Designing a nanobody against a HigA antitoxin

The target is a HigA family addiction module antitoxin from Herbaspirillum, and the sequence used may be a single domain of it. The binder is a nanobody, numbered sequentially along its chain rather than by an antibody scheme. Every structure here is modeled, and every effect on binding is a prediction, not a measurement.

The target sequence: MNNILEEIHPGEILMEEFIEPMQLDRVQLAAHLGITATHLEDLVQGRAEITEEIARQLGAYFDIDPQFWWNLALNYADRVRKKATDHSVACSKTHRPGAMHASAVVPPLRDTPAV

The starting nanobody: EVQLQASGGGLVQAGGSLRLSCAASGRTSSIKAMAWFRQAPGKEREFVTAIMLSIGSASYTDSVKGRFTISRDNAKNTVYLEMNSLKPEDTAVYYCATLEEPLFRYIRNPGGYDYWGQGTQVTVSS

The predicted pose of the binder on its target:
């Protein structure tokens, strides 16, 4: 429980901010994303990653910038990696891996899915 | 900067039907969802239903499921509430509201909405 609250998986955002409040049909959502219902369940349970293509499809479905989803996915992966690394290198306090990587290295999505 | 005009209320006998409409004007391109709330005398404003304008998916409070249907006409910037099998406890002023935020966690909370219509009275007699 406590670790989930500290590192919120993007699938939890999808469930709590979109699916559950709007009572969305998960079969229809999975079809829109081009994935199975089982894959969608894995996404919302934190067992699968939001890929770049899924981020684009989520943006189209919810009428928001796909970069929103892509940033969530990359920032989560970076925070999880940093947390594991900081345990082993805690004495190097001048290092700022999470903030530098999370914001500076998140590539913008290419404008190709509208094709 | 969004103005909402709700209409279609009236007096109807129990078991009857009404259709409400809410037309949005002004800067409507930023609206992500629209909702209906209702307020009976002496009660707090309560959530009835909401619709995502992008795909038409809707959420309903339990007491109206199967009886009420929200729909949208994006070309007219208008949402409709078809109310069937009306009951005396549906008597209230019905308000429409707009949401510009794409995160829907607070879709059922009046405080989450950006603009409100002036309401239309629905009265259901027994």
């Amino acid at each position: 429980m406590n670790n989930i609250l500290e590192e919120i998986h993007p699938g939890e955002i999808l469930m709590e901010e979109f699916i559950e409040p709007m009572q969305l049909d998960r079969v229809q959502l999975a079809a829109h994303l081009g994935i199975t219902a089982t894959h969608l369940e894995d996404l919302v349970q934190g067992r699968a990653e939001i890929t770049e293509e899924i981020a684009r499809q989520l943006g189209a479905y919810f009428d928001i910038d796909p970069q929103f989803w892509w940033n969530l996915a990359l920032n989560y992966a970076d925070r999880v990696r940093k947390k594991a690394t900081d345990h082993s290198v805690a004495c190097s306090k001048t290092h700022r891996p999470g903030a530098m990587h999370a914001s500076a290295v998140v590539p913008p999505l290419r404008d190709t899915p509208a094709v | 900067e969004v103005q909402l005009q709700a209409s279609g209320g009236g007096l109807v006998q129990a078991g009857g039907s009404l259709r409400l409409s809410c037309a949005a004007s002004g800067r409507t391109s930023s609206i992500k969802a629209m909702a209906w709330f209702r307020q009976a005398p002496g009660k707090e404003r309560e959530f009835v239903t909401a619709i995502m304008l992008s795909i038409g998916s809707a959420s309903y409070t339990d007491s109206v499921k199967g009886r009420f249907t929200i729909s949208r006409d994006n070309a007219k910037n208008t949402v409709y509430l078809e109310m069937n099998s009306l009951k005396p406890e549906d008597t209230a002023v019905y308000y429409c509201a707009t949401l510009e935020e794409p995160l829907f966690r607070y879709i059922r909370n009046p405080g989450g909405y950006d603009y409100w219509g002036q309401g239309t009275q629905v009265t259901v007699s027994s």

The site spans two largely helical stretches of the target, Glu16 to Leu24 and Ala60 to Phe68. The nanobody approaches with its three binding loops, CDR1, CDR2 and CDR3. Every substitution below is made in the nanobody, and each design is built on and compared with the incumbent, the best design so far.

What happens when isoleucine 55 to alanine is paired with phenylalanine 104 to histidine? The design comes out far behind in the prediction, with no reliable pose. In the starting design, Ile55 in CDR2 rests on the target's Tyr61. Phe104 in CDR3 lies against the target's Phe18 and Met22 and makes a backbone-to-backbone hydrogen bond with its Glu17. Histidine is more polar and may suit that greasy patch poorly, but this design cannot separate the two substitutions.

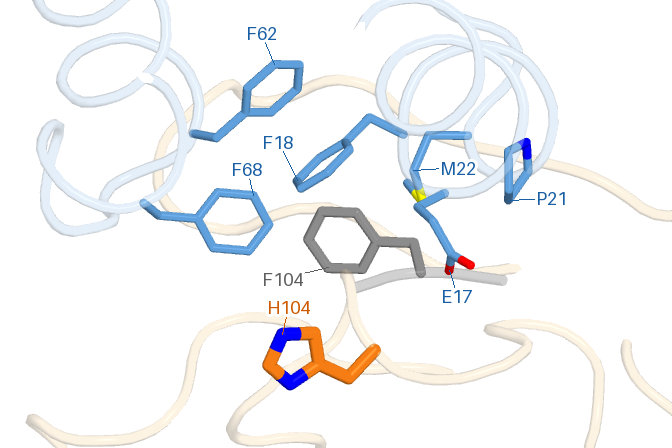
Phenylalanine 104 to histidine is laid onto the earlier pose near target Glu17, Phe18 and Met22, with the old side chain gray, the new one orange and target residues blue. These views use one predicted model apiece and draw its polar contacts as dashes; a bond that most other predictions lack is treated as absent in the text.

How does serine 54 to lysine fare alongside phenylalanine 104 to histidine? Computed binding drops sharply, and no convincing complex forms. Ser54 in CDR2 had been hydrogen-bonded to the backbone of the target's Tyr61. Suspicion falls on His104, common to both designs so far, though it has not been tested alone.

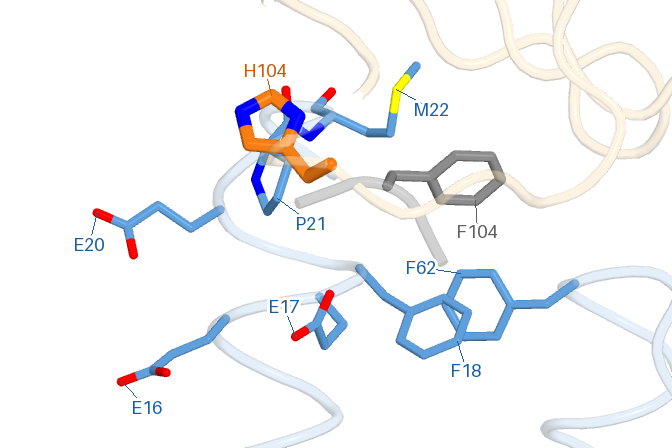
Phenylalanine 104 to histidine is placed on the earlier pose beside target Glu17, Phe18, Pro21 and Met22.

What about serine 54 to leucine with arginine 108 to methionine? The design falls far behind in the prediction and cannot be placed with confidence. Leucine lacks the hydroxyl that serine can offer the backbone of the target's Tyr61, while Arg108 in CDR3 had only grazed the target's Pro21 and Gln23. The old contacts do not reveal which substitution is responsible.

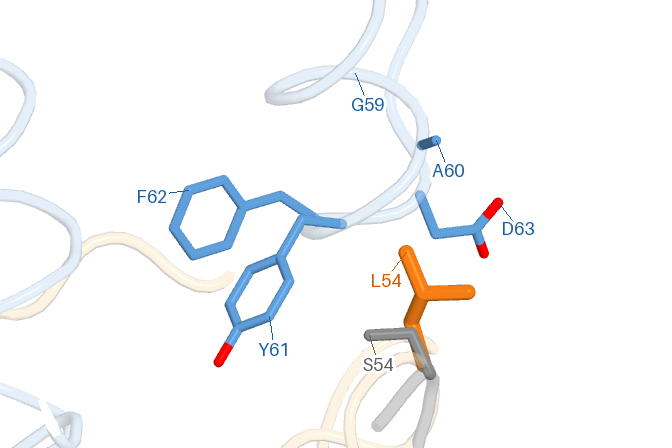
Serine 54 to leucine is laid onto the earlier pose near target Ala60, Tyr61 and Asp63.

What follows from serine 54 to lysine together with leucine 103 to phenylalanine? Computed binding goes up, and this design becomes the incumbent. Lys54 gives up serine's bond to the target's Tyr61, instead hydrogen-bonding to the backbone of its Ala60 and forming a salt bridge with its Asp63. In CDR3, Leu103 had touched the target's Glu17 and Phe18, whereas Phe103 reaches its Phe18, Ile64 and Phe68. The nanobody's Lys32 loses a hydrogen bond to the backbone of the target's Asp63.

A positive charge beside an acid and a larger ring among hydrophobic residues both make chemical sense, so neither can claim the gain alone. Since Lys54 is acceptable here, His104 looks the likelier cause of their earlier joint setback.

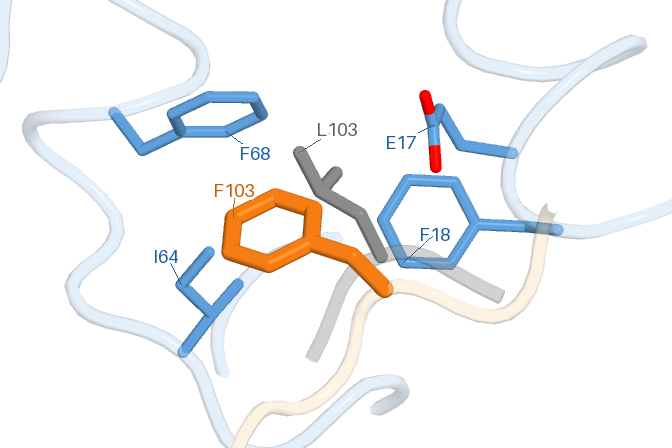
Leucine 103 to phenylalanine is shown with target Glu17, Phe18, Ile64 and Phe68.

Where do lysine 32 to tyrosine and isoleucine 107 to phenylalanine lead? They lead to a large fall in computed binding and an uncertain pose. Lys32 in CDR1 had formed a salt bridge with the target's Asp63, which neutral tyrosine cannot replace. Ile107 in CDR3 had fitted against the target's Pro21 and Met22, where a rigid ring might be too bulky. Either could account for the loss.

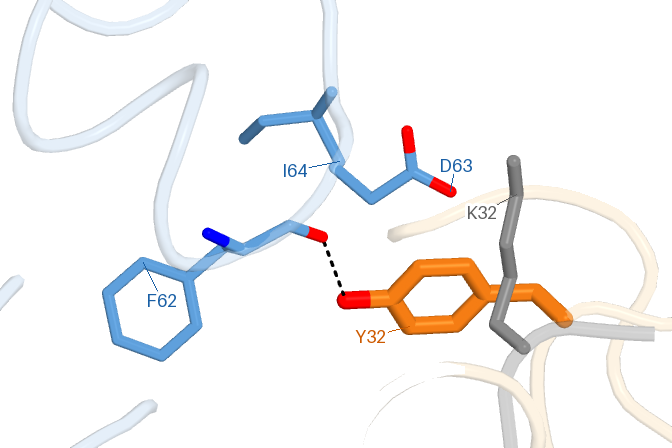
Lysine 32 to tyrosine is shown near target Phe62, Asp63 and Ile64.

What does serine 59 to glutamate do on its own? It puts the design far behind in the prediction, without a trustworthy pose. In the incumbent, Ser59 in CDR2 sits against the target's Met22 and hydrogen-bonds to its Gln23 and the backbone of its Pro21. Glutamate is longer and charged, and cannot donate a hydrogen bond to a backbone carbonyl, so it probably fits this close contact badly.

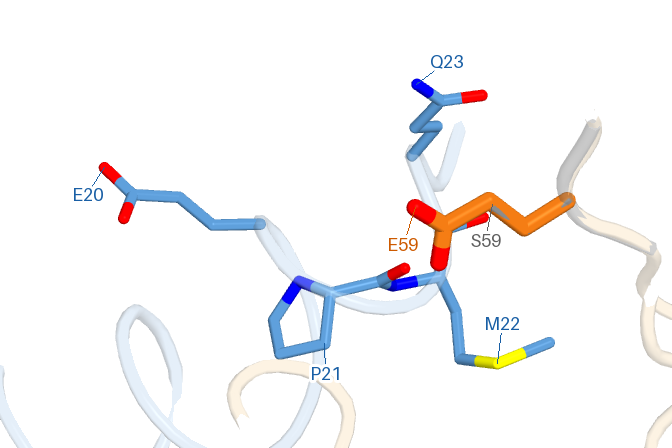
Serine 59 to glutamate is placed on the earlier pose by target Pro21, Met22 and Gln23.

And serine 59 to threonine, combined with glutamate 101 to serine? This design comes out ahead in the prediction and takes over as incumbent. Thr59 keeps the contact with the target's Met22 and the hydrogen bond to its Gln23, though the bond to its Pro21 goes. The nanobody's Phe103 now also touches the target's Glu17. Position 101 in CDR3 has no lasting target contact before or after. Threonine preserves a small hydroxyl side chain, and removing a negative charge may help near an acidic site, but their shares of the gain are unknown.

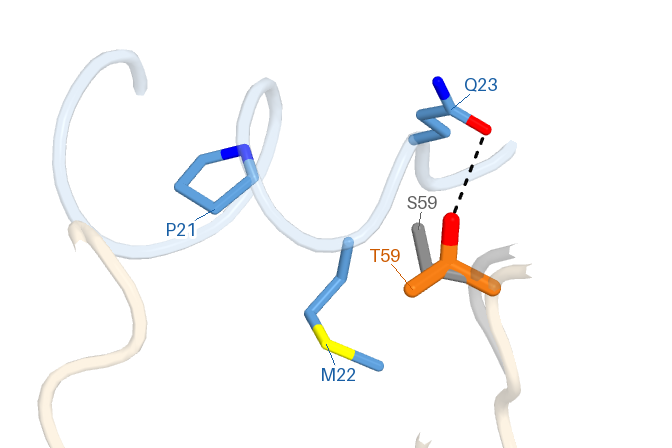
Serine 59 to threonine is shown with target Pro21, Met22 and Gln23.

How do isoleucine 55 to proline and phenylalanine 103 to methionine compare? Computed binding is about level, so the incumbent stays. Pro55 rests on the target's Tyr61 as isoleucine did. Met103 still meets the target's Glu17, Phe18 and Phe68, but no longer its Ile64. Both positions seem to accept another nonpolar shape, unless opposite effects cancel.

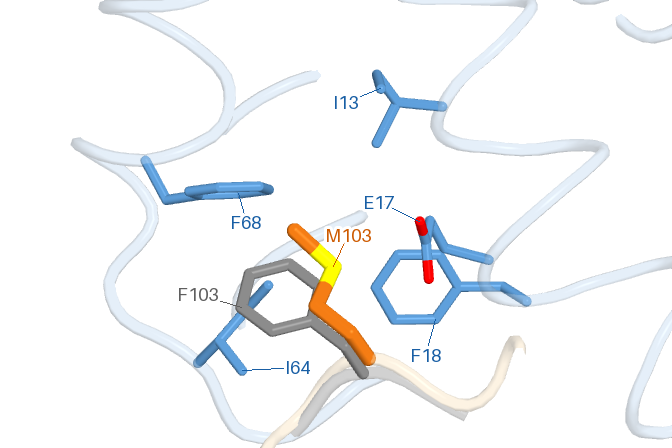
Phenylalanine 103 to methionine is shown among target Glu17, Phe18, Ile64 and Phe68.

What comes of lysine 54 to tyrosine with phenylalanine 104 to methionine? The prediction hardly moves, and neither substitution is kept. Tyr54 trades lysine's salt bridge and hydrogen bond for packing against the target's Tyr61 and Asp63. Met104 retains the backbone bond to the target's Glu17 and the contact with its Met22, but touches its Pro21 instead of its Phe18. The nanobody's Met52 picks up that Phe18 contact, and its Arg105 gains a backbone hydrogen bond with the target's Glu17. Apparently position 104 need not be aromatic if it stays hydrophobic.

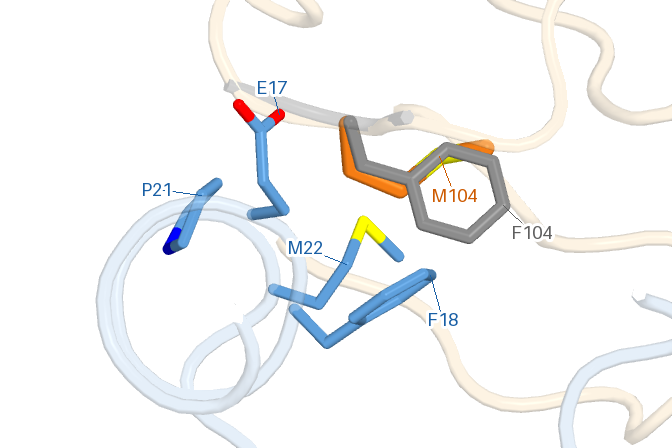
Phenylalanine 104 to methionine is shown with target Glu17, Phe18, Pro21 and Met22.

What if threonine 59 to leucine accompanies phenylalanine 104 to glutamate? Computed binding goes far down, leaving no dependable pose. Leu59 cannot make threonine's hydrogen bond to the target's Gln23. Glu104 would bring a negative charge to the target's Phe18 and Met22, close to its acidic Glu17. Both are plausible liabilities.

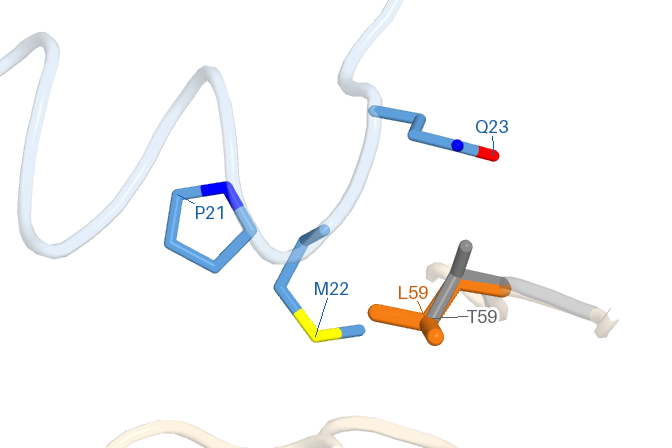
Threonine 59 to leucine is laid onto the earlier pose near target Pro21, Met22 and Gln23.

What does isoleucine 55 to alanine do by itself? It comes out ahead in the prediction, giving a new incumbent. Ala55 still touches the target's Tyr61, and the nanobody's Met52 now reaches that ring too. The shorter side chain may let CDR2 settle more closely. This result also points to His104 as the trouble when the two were paired.

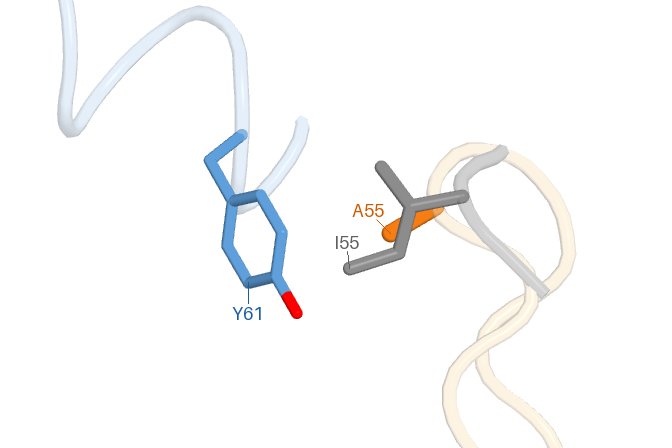
Isoleucine 55 to alanine is shown beside target Tyr61, with the old binder laid onto the new pose.

How does the nanobody respond to serine 57 to phenylalanine plus serine 101 to glycine? It lands far behind in the prediction and adopts a different pose. Ser57 in CDR2 had hydrogen-bonded to the target's Tyr61, whereas Phe57 lies against the target's Phe68. Position 101 still makes no sustained contact. Replacing a small hydroxyl with a ring may upset the original fit, although glycine could also loosen CDR3.

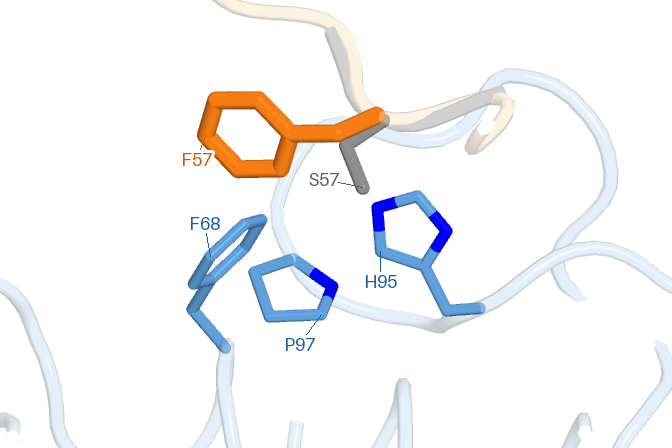
Serine 57 to phenylalanine is shown near target Phe68, His95 and Pro97, with the old binder laid onto the new pose.

What is the effect of phenylalanine 104 to glutamate with glycine 112 to proline? Computed binding falls steeply, and no clear pose emerges. Once more a charge replaces the ring that covered the target's Phe18 and Met22. Gly112 in CDR3 had no regular contact with the target, but proline could distort the loop, so glutamate cannot take all the blame.

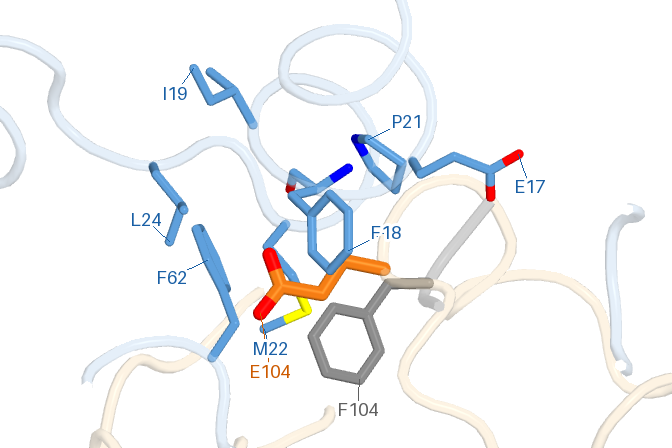
Phenylalanine 104 to glutamate is placed on the earlier pose among target Glu17, Phe18, Met22 and Phe62.

What about proline 102 to arginine alone? The design ends up far behind in the prediction, with its placement unresolved. Pro102 in CDR3 had packed against the target's Ile64. Arginine exchanges a compact nonpolar ring for a long charged chain, probably disturbing that packing, the loop's shape or both.

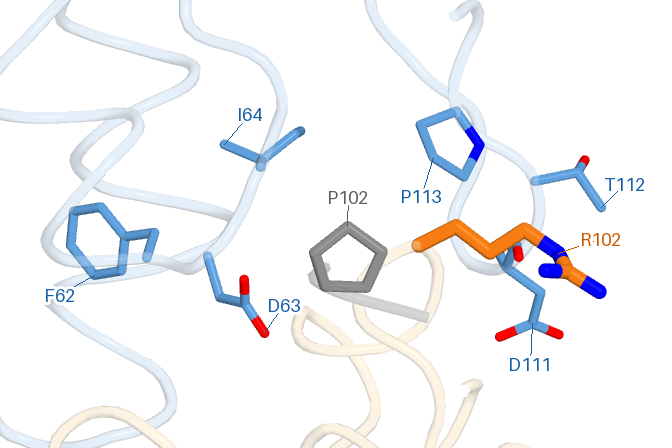
Proline 102 to arginine is laid onto the earlier pose near target Phe62, Asp63 and Ile64.

And proline 102 to leucine together with phenylalanine 104 to histidine? Computed binding is much lower, again without a credible pose. Leucine could offer the target's Ile64 a nonpolar surface, but lacks proline's backbone restraint. Because His104 also replaces the ring against the target's Phe18 and Met22, leucine's own effect remains unknown.

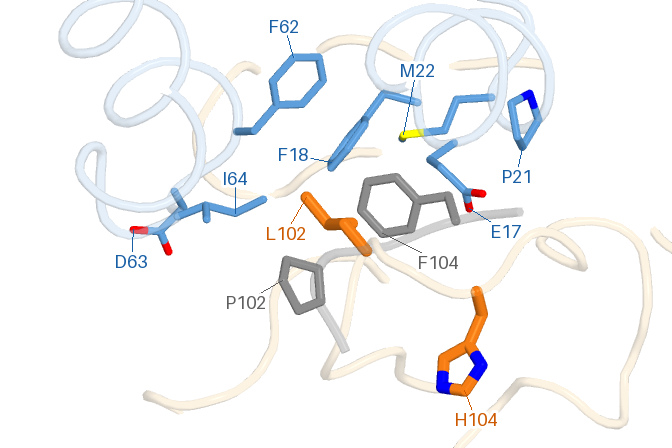
Phenylalanine 104 to histidine and proline 102 to leucine are shown near target Phe18, Met22 and Ile64.

The best design overall carries serine 54 to lysine, isoleucine 55 to alanine, serine 59 to threonine, glutamate 101 to serine and leucine 103 to phenylalanine. It comes out far ahead of the start in the prediction, with a confidently modeled interface.

Its sequence: EVQLQASGGGLVQAGGSLRLSCAASGRTSSIKAMAWFRQAPGKEREFVTAIMLKAGSATYTDSVKGRFTISRDNAKNTVYLEMNSLKPEDTAVYYCATLESPFFRYIRNPGGYDYWGQGTQVTVSS

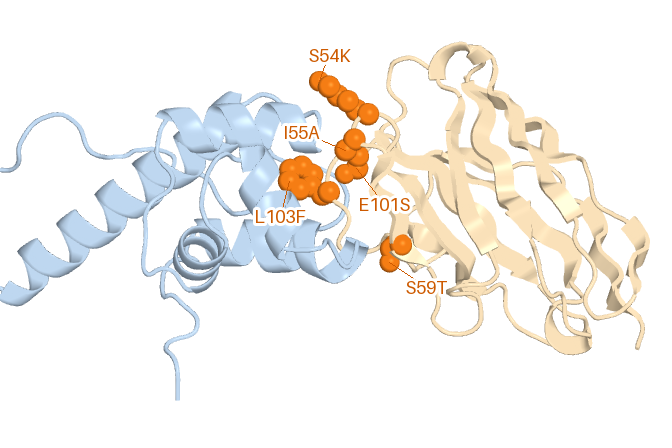
The whole final complex shows the target in pale blue, the binder in pale orange and the side chains that differ from the start as orange spheres.

So what does this target want from a binder? The predictions favor a hydrophobic CDR3 core: Pro102 against the target's Ile64, phenylalanine or perhaps methionine at 103 and 104 over the surface around its Phe18, and Ile107 against its Pro21 and Met22. Positive charges flank this core, with Lys32 pairing with the target's Asp63 and Arg105, never varied, with its Glu16 and Glu17. Lys54 also touches the target's Asp63, but its salt bridge is absent from the final model and seems dispensable.

In CDR2, the predictions favor small side chains around Met52: alanine at 55 against the target's Tyr61, serine at 57 hydrogen-bonding to it, and threonine or serine at 59 beside its Met22 and Gln23. They argue most directly against glutamate at 59 and arginine at 102. Histidine or glutamate at 104 and a bulky ring at 57 also look best avoided, though these appear only alongside other substitutions.